Sequence changes in a nanobody modeled against a sigma-70 domain

The target was an RNA polymerase sigma-70 region 4 domain-containing protein from Eubacterium.

Target sequence: MDTKKMFEEYWNNKAKIVLCENLIENRKMDMLPSMTQTLSHAPKGKGNESGVERSVIDRMEDDLIISYTNTMEKAKASITAVDKLLKVLNPKARGIVEERYIEKGTVEEIAEKFDLSVSTVNRTIKNTFETLDRISQYIV

Starting nanobody, numbered sequentially: QVQLQESGGGLVQAGGSLRLSCAVSGISFRIYLMYWYRQAPGKQRELVAIIISPDLTIYADSAKGRFTISRDNTKNTVYLQMDNLKPEDTAVYYCNALKRYGNYWGQGTQVTVSS

Modelled complex:
């Protein structure tokens, strides 16, 4: 598993959740005017076409809403996995990785904050992800 | 303690432009994900734009091609440049800042686009 990539995508996955929530709401609103208009234009009684179309849509759930929901759930799972992986790190490694990938600090800022050399920060990050890559299947 | 303050709203003629600002203040603050919502009277809140980084922005269909979200990390401020404004853009515009453990909202700024 590429745990470094999971950390790099943390904020992208948070943005996907915001976007997917909005797309779901917009799709629901679009279906409301269409559903209202269809009901208004179903003058052929319980119209074979109108009734069947409504029944199919109701039973199958909207394909776009399903797709957006699945994307959102995958993004949530990835965020949860990052949080779980952070919890198994010792406090120093966790702090460095959090600052680099979650707080988006530069290596130079992290080195100053933790009173370490840039070389030590980079080595700590590398070793941390090598360890996480080996053990992630038992945690995630 | 973390505060978001929107500004730059006002009255503008259709076809005009406005630039909204969202200044974030508080103790030791970093902005990672910022976005704008808007809400017109009697309507549900609607996403306008998301910014994750200077190179990664996402726009709602209603905003594409007319609105530009940007940020100035030295000022902890996010901007929404709104061009070719239409009456249907009339709404209160809210900014939102998402941190790892917090979601912060501004008070909103009124944008009114007249015909």
């Amino acid at each position: 598993m590429d745990t470094k990539k999971m950390f790099e995508e943390y904020w992208n996955n948070k943005a996907k959740i915001v976007l997917c929530e909005n797309l779901i709401e917009n799709r629901k609103m679009d279906m409301l005017p269409s559903m209202t208009q269809t009901l208004s234009h179903a003058p052929k009684g319980k119209g074979n076409e109108s009734g069947v179309e409504r029944s199919v849509i109701d039973r199958m759930e909207d394909d776009l809403i399903i797709s957006y929901t699945n994307t959102m759930e995958k993004a949530k799972a990835s965020i949860t996995a990052v949080d779980k992986l952070l919890k198994v790190l010792n406090p120093k490694a966790r702090g460095i990785v959090e600052e680099r990938y979650i707080e988006k600090g530069t290596v130079e800022e992290i080195a100053e904050k933790f009173d370490l050399s840039v070389s030590t920060v980079n080595r700590t990050i590398k070793n941390t992800f090598e360890t996480l890559d080996r053990i992630s299947q038992y945690i995630v | 303690q973390v505060q978001l303050q929107e500004s730059g709203g006002g009255l503008v003629q259709a076809g005009g432009s406005l630039r909204l600002s969202c200044a974030v203040s508080g103790i030791s603050f970093r902005i990672y994900l910022m976005y704008w919502y808007r809400q017109a009277p009697g309507k549900q809140r609607e996403l306008v734009a998301i910014i994750i980084s200077p190179d990664l922005t996402i726009y709602a269909d209603s905003a594409k091609g007319r609105f530009t979200i940007s940020r100035d990390n030295t000022k902890n401020t996010v901007y929404l440049q709104m061009d070719n404004l239409k009456p249907e853009d009339t709404a209160v515009y809210y900014c939102n800042a998402l941190k790892r453990y917090g979601n912060y909202w501004g008070q909103g700024t009124q944008v009114t686009v007249s015909s």

All structures and binding effects here were computed, and none was tested experimentally.

The first candidate made the substitution F29->R in CDR1, where the phenylalanine had no steady target contact. Upon this change, the complex was predicted to form more readily. R29 made salt bridges with the target's E99 and E103, which probably outweighed repulsion from nearby K113. This became the parent sequence.

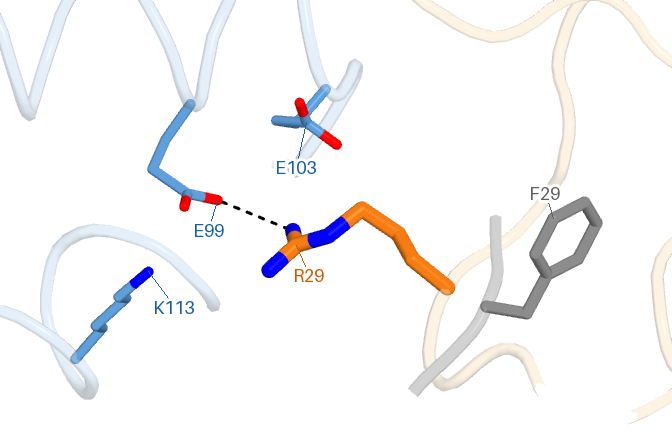
F29->R near target E99, E103 and K113, with the old side chain gray, the new one orange and target residues blue. These views use one predicted model apiece and draw its polar contacts as dashes; the text goes by what most predictions agree on, which may be fewer bonds.

Next came R29->W, L33->Y and Y35->L, all in CDR1. Besides R29's salt bridges, these affected L33's packing against target W11, K14 and A15, and Y35's against V18. Once they were introduced, the modeled interaction weakened sharply. No reliable pose emerged, and the damage could not be assigned to any one substitution.

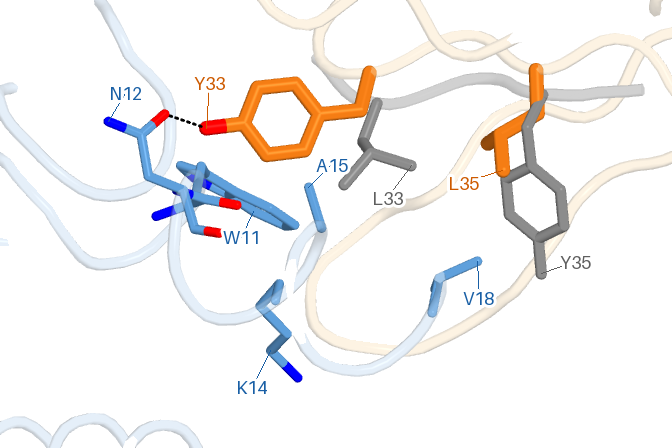
L33->Y and Y35->L beside target W11, K14, A15 and V18.

Y32->P replaced a CDR1 tyrosine resting on target W11 and K104. Following this substitution, the nanobody was expected to bind more tightly. Proline kept both partners, and the binder's I52 now also reached W11. Its rigid ring may have held the loop in a suitable shape. The parent sequence took on P32.

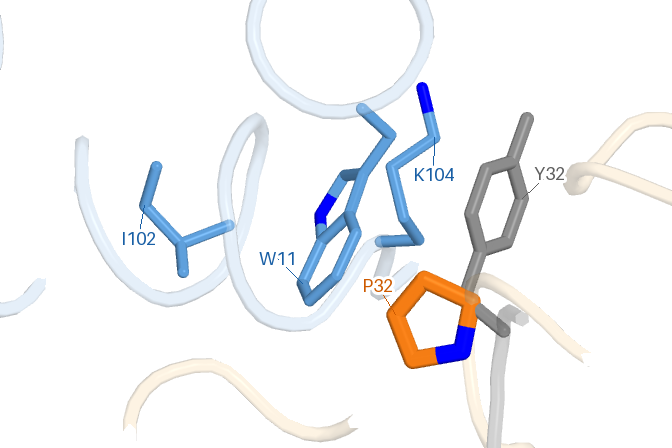
Y32->P with target W11, I102 and K104.

L33->Y was then tried alone, enlarging the residue that lay against target W11, K14 and A15. With it in the sequence, predicted affinity was much lower. The complex could not be modeled with confidence, perhaps because tyrosine was too bulky for these surroundings.

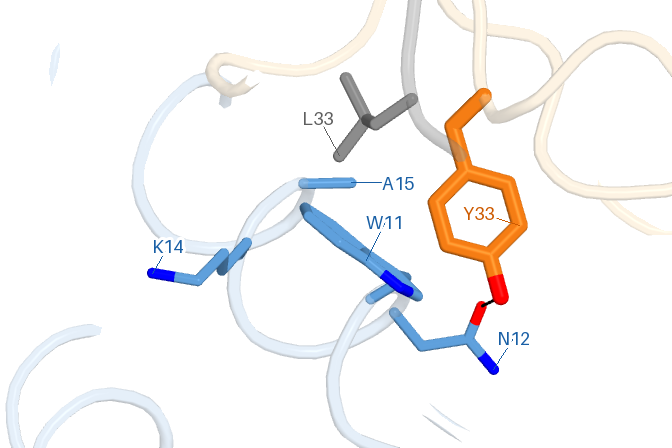
L33->Y facing target W11, N12, K14 and A15.

Another candidate combined L33->Y with Y35->P and K99->R. L33 sat on the same target patch, Y35 touched V18, and K99 in CDR3 only grazed W11 and K14. Upon these substitutions, the complex was predicted to form more readily. Y33 kept leucine's partners and R99 formed a salt bridge with target E103. P35 made no steady contact, but the binder's Y37 now packed on V18. Shrinking residue 35 may have made room for Y33, though the individual contributions were not separated. All three entered the parent sequence.

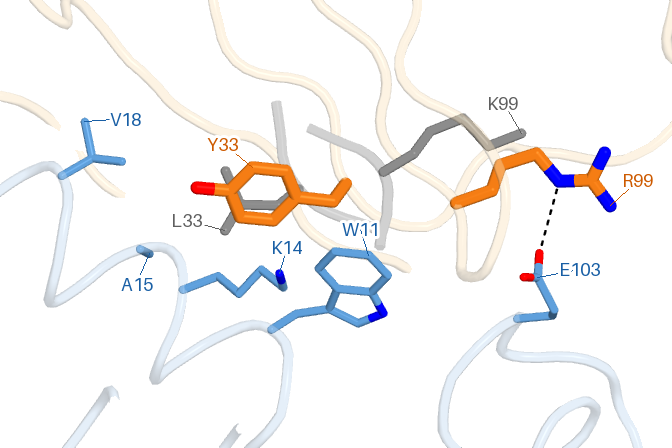
L33->Y and K99->R among target W11, K14, A15, V18 and E103.

R29->N, P32->V and S53->G followed. R29 had paired with target E99, P32 had packed on W11, E103 and K104, and S53 in CDR2 had touched K104. Once these were introduced, the computed interaction weakened greatly. Valine kept proline's partners, but N29 scarcely reached E99 and G53 lost K104. The missing charge and a looser backbone were both plausible causes.

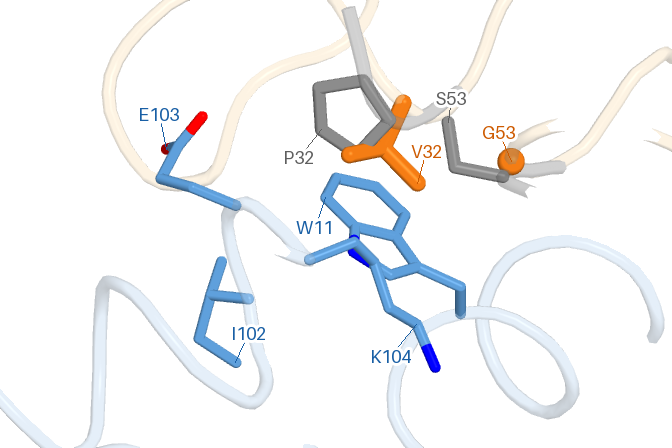
P32->V and S53->G near target W11, I102, E103 and K104.

R100->G removed a CDR3 side chain that formed salt bridges with target D83 and E98, hydrogen-bonded to Y10 and packed on I102. Following this change, the nanobody was expected to bind less tightly. Only the backbone hydrogen bond to E103 survived, and the binder's Y101 lost its bond to E98. Glycine presumably left this site unfilled.

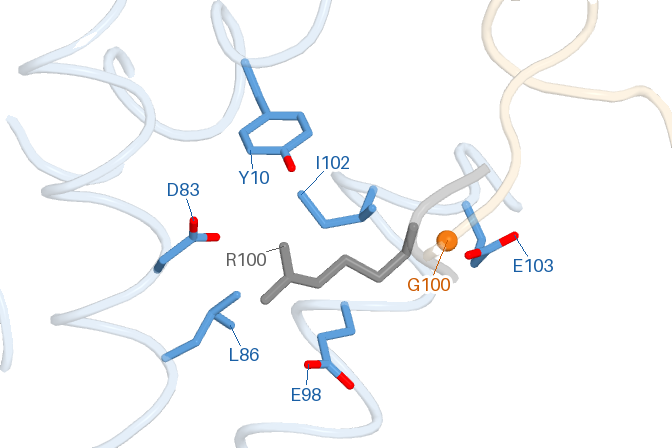
R100->G with target Y10, D83, E98, I102 and E103.

The next candidate carried R29->L, Y33->L and R99->T. The arginines had paired with target E99 and E103, while Y33 lay on W11, K14 and A15. With these in the sequence, modeled affinity was far lower. L33 retained that packing, but both salt bridges vanished and the binder's P32 slipped off E103 and K104. This suggested a weaker hold on the acidic patch, without singling out one substitution.

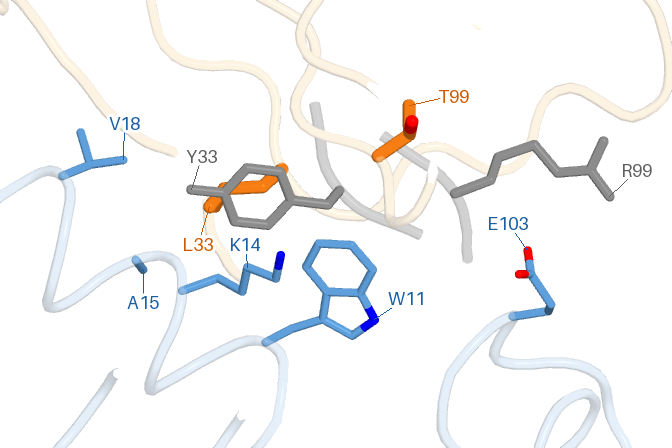
Y33->L and R99->T beside target W11, K14, A15 and E103.

R29->M changed only the arginine paired with target E99. Upon this substitution, the complex was predicted to form far less readily. No dependable binding arrangement was found. Methionine is long and flexible but neutral, so the charge seemed to be what mattered, consistent with the decline in every candidate that replaced R29.

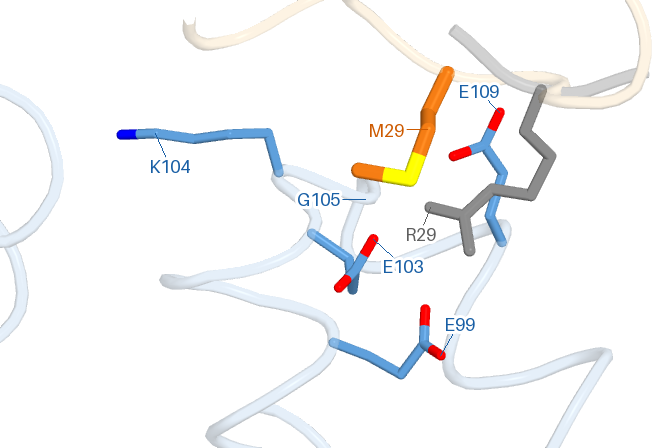
R29->M near target E99, E103, K104 and E109.

P32->Y restored the original residue where proline packed on target W11, E103 and K104. Once it was introduced, the modeled interaction weakened. Tyrosine kept W11 and K104 but missed E103, and the binder's S53 lost K104. Proline again appeared to seat this region better.

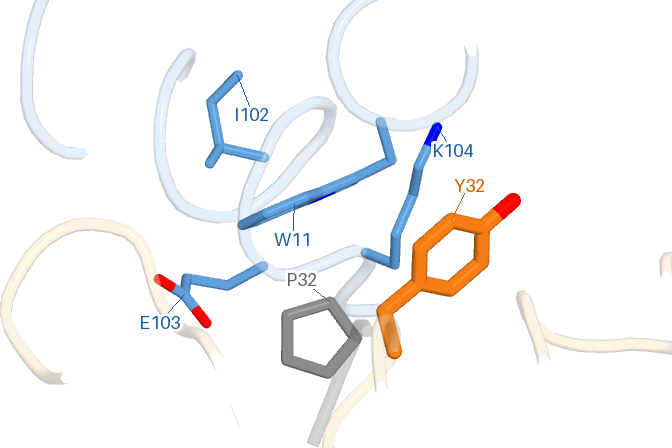
P32->Y against target W11, I102, E103 and K104.

I52->Y enlarged a CDR2 residue that touched target W11. Following this change, the nanobody was expected to bind about as tightly as the parent sequence. Tyrosine added packing on N12 and A15 and a hydrogen bond to N12, but the binder's P32 lost E103 and K104. Gains and losses may have canceled, and I52 stayed.

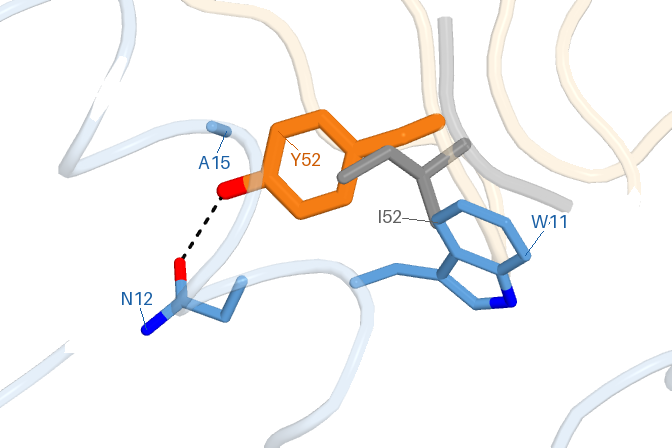
I52->Y alongside target W11, N12 and A15.

L56->I altered a CDR2 residue that only brushed target N12. With it in the sequence, predicted affinity was essentially unchanged. Isoleucine made equally little contact, as might be expected of a conservative swap at the rim. Although the binder's R29 gained a hydrogen bond to the backbone of E103, the substitution was not kept.

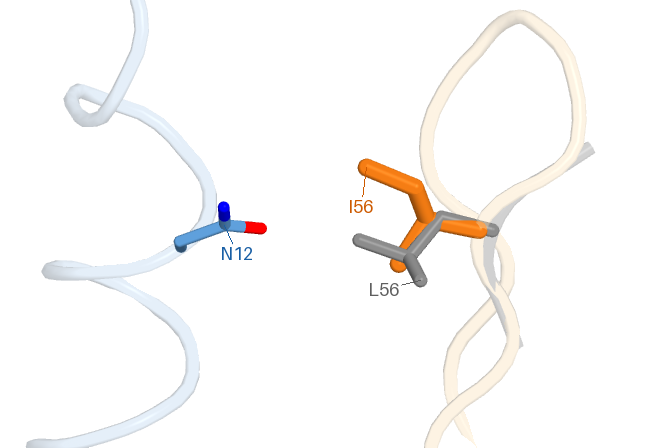
L56->I next to target N12.

I50->T replaced a CDR2 isoleucine packed against target A15. Upon this change, the complex was computed to form much less readily. Threonine made no steady contact, while the binder's Y33 lost K14 and its R100 lost the bond to Y10. A smaller, more polar side chain probably gave poorer support on this nonpolar part of the helix.

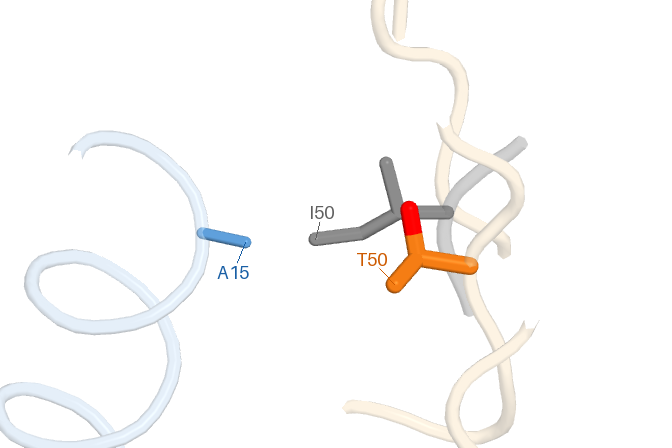
I50->T with target A15.

S53->T added a methyl group to the serine touching target K104. Once it was introduced, the predicted interaction weakened markedly. The K104 contact disappeared, but that alone hardly explained so large a drop. The branched side chain may have disturbed the shape of CDR2.

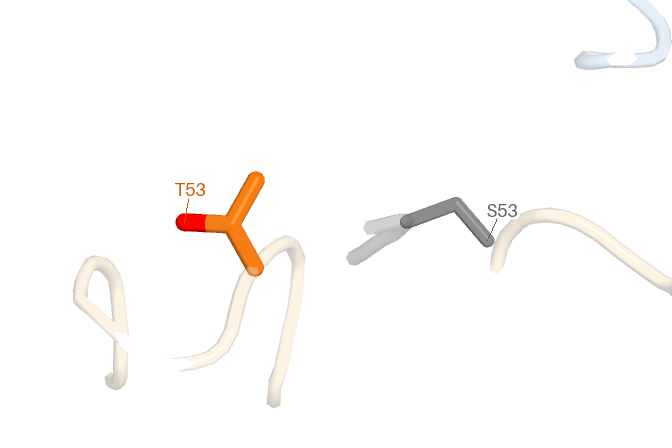
S53->T, with the old binder laid onto the new pose and no target residue near enough to draw.

R100->Y replaced the arginine that engaged target Y10, D83, E98 and I102. Following this substitution, the nanobody was expected to bind about as tightly as before. Tyrosine packed on Y10, L86 and I102, hydrogen-bonded to D83 and kept the backbone bond to E103. Together with the glycine result, this suggested that a large side chain with a polar tip mattered more here than charge. The parent sequence retained R100.

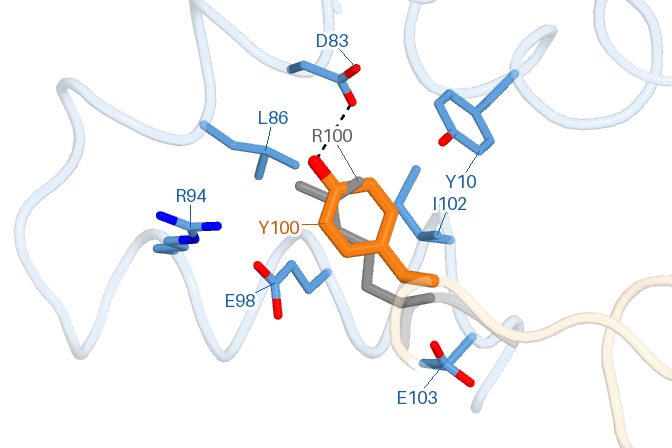
R100->Y among target Y10, D83, L86, E98 and I102.

L56->F put an aromatic ring where leucine had barely reached target N12. With it in the sequence, modeled affinity was lower. Phenylalanine packed on N12 and other CDR2 residues gained contacts, but the binder's P32 lost E103 and Y37 lost V18. The extra bulk may have tipped the nanobody away from a better fit.

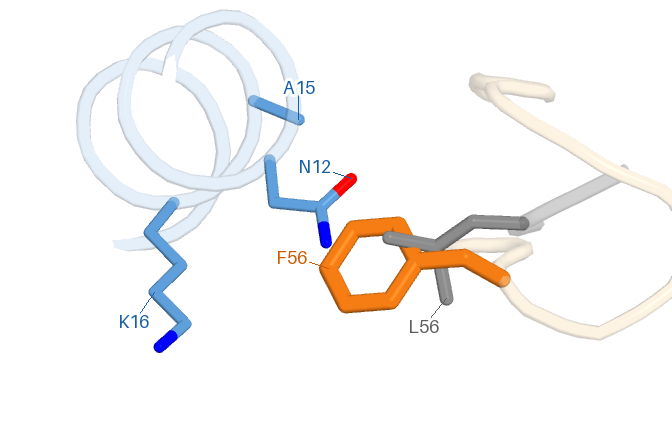
L56->F near target N12, A15 and K16, with the old binder laid onto the new pose.

The best design therefore carried F29->R, Y32->P, L33->Y, Y35->P and K99->R. It had a confidently modeled interface and was predicted to bind far better than the starting nanobody.

Final sequence: QVQLQESGGGLVQAGGSLRLSCAVSGISRRIPYMPWYRQAPGKQRELVAIIISPDLTIYADSAKGRFTISRDNTKNTVYLQMDNLKPEDTAVYYCNALRRYGNYWGQGTQVTVSS

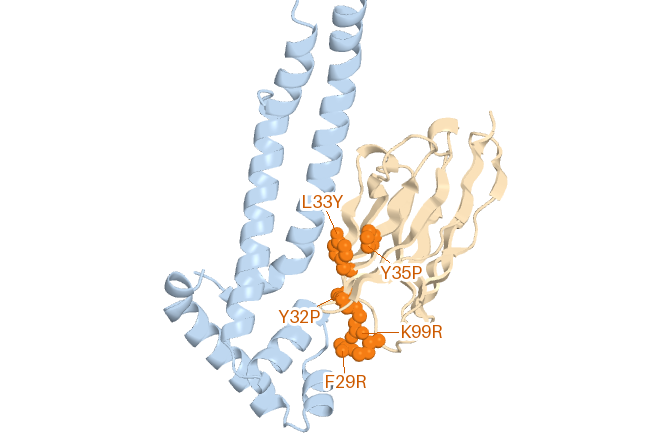
The final complex, with the target pale blue, the binder pale orange and changed side chains as orange spheres.

Overall, the predictions favored a binder that covered two target surfaces. On the helix bearing W11, A15, V18 and L19, they favored hydrophobic packing from the binder's residues 33, 37, 47, 50, 52, 58 and 98, with a rigid proline at 32 spanning W11 and K104. On the acidic surface, they favored positive charge, most clearly R29 against E99, accompanied by R30 against E109 and R99 against E103. Position 100 needed a large side chain able to pack and hydrogen-bond, and either arginine or tyrosine served.

The changes to avoid were a neutral residue at 29, threonine at 50 or 53, phenylalanine at 56 and glycine at 100. Tyrosine at 33 was favored only in the company of P35 and R99, so those three are best carried together.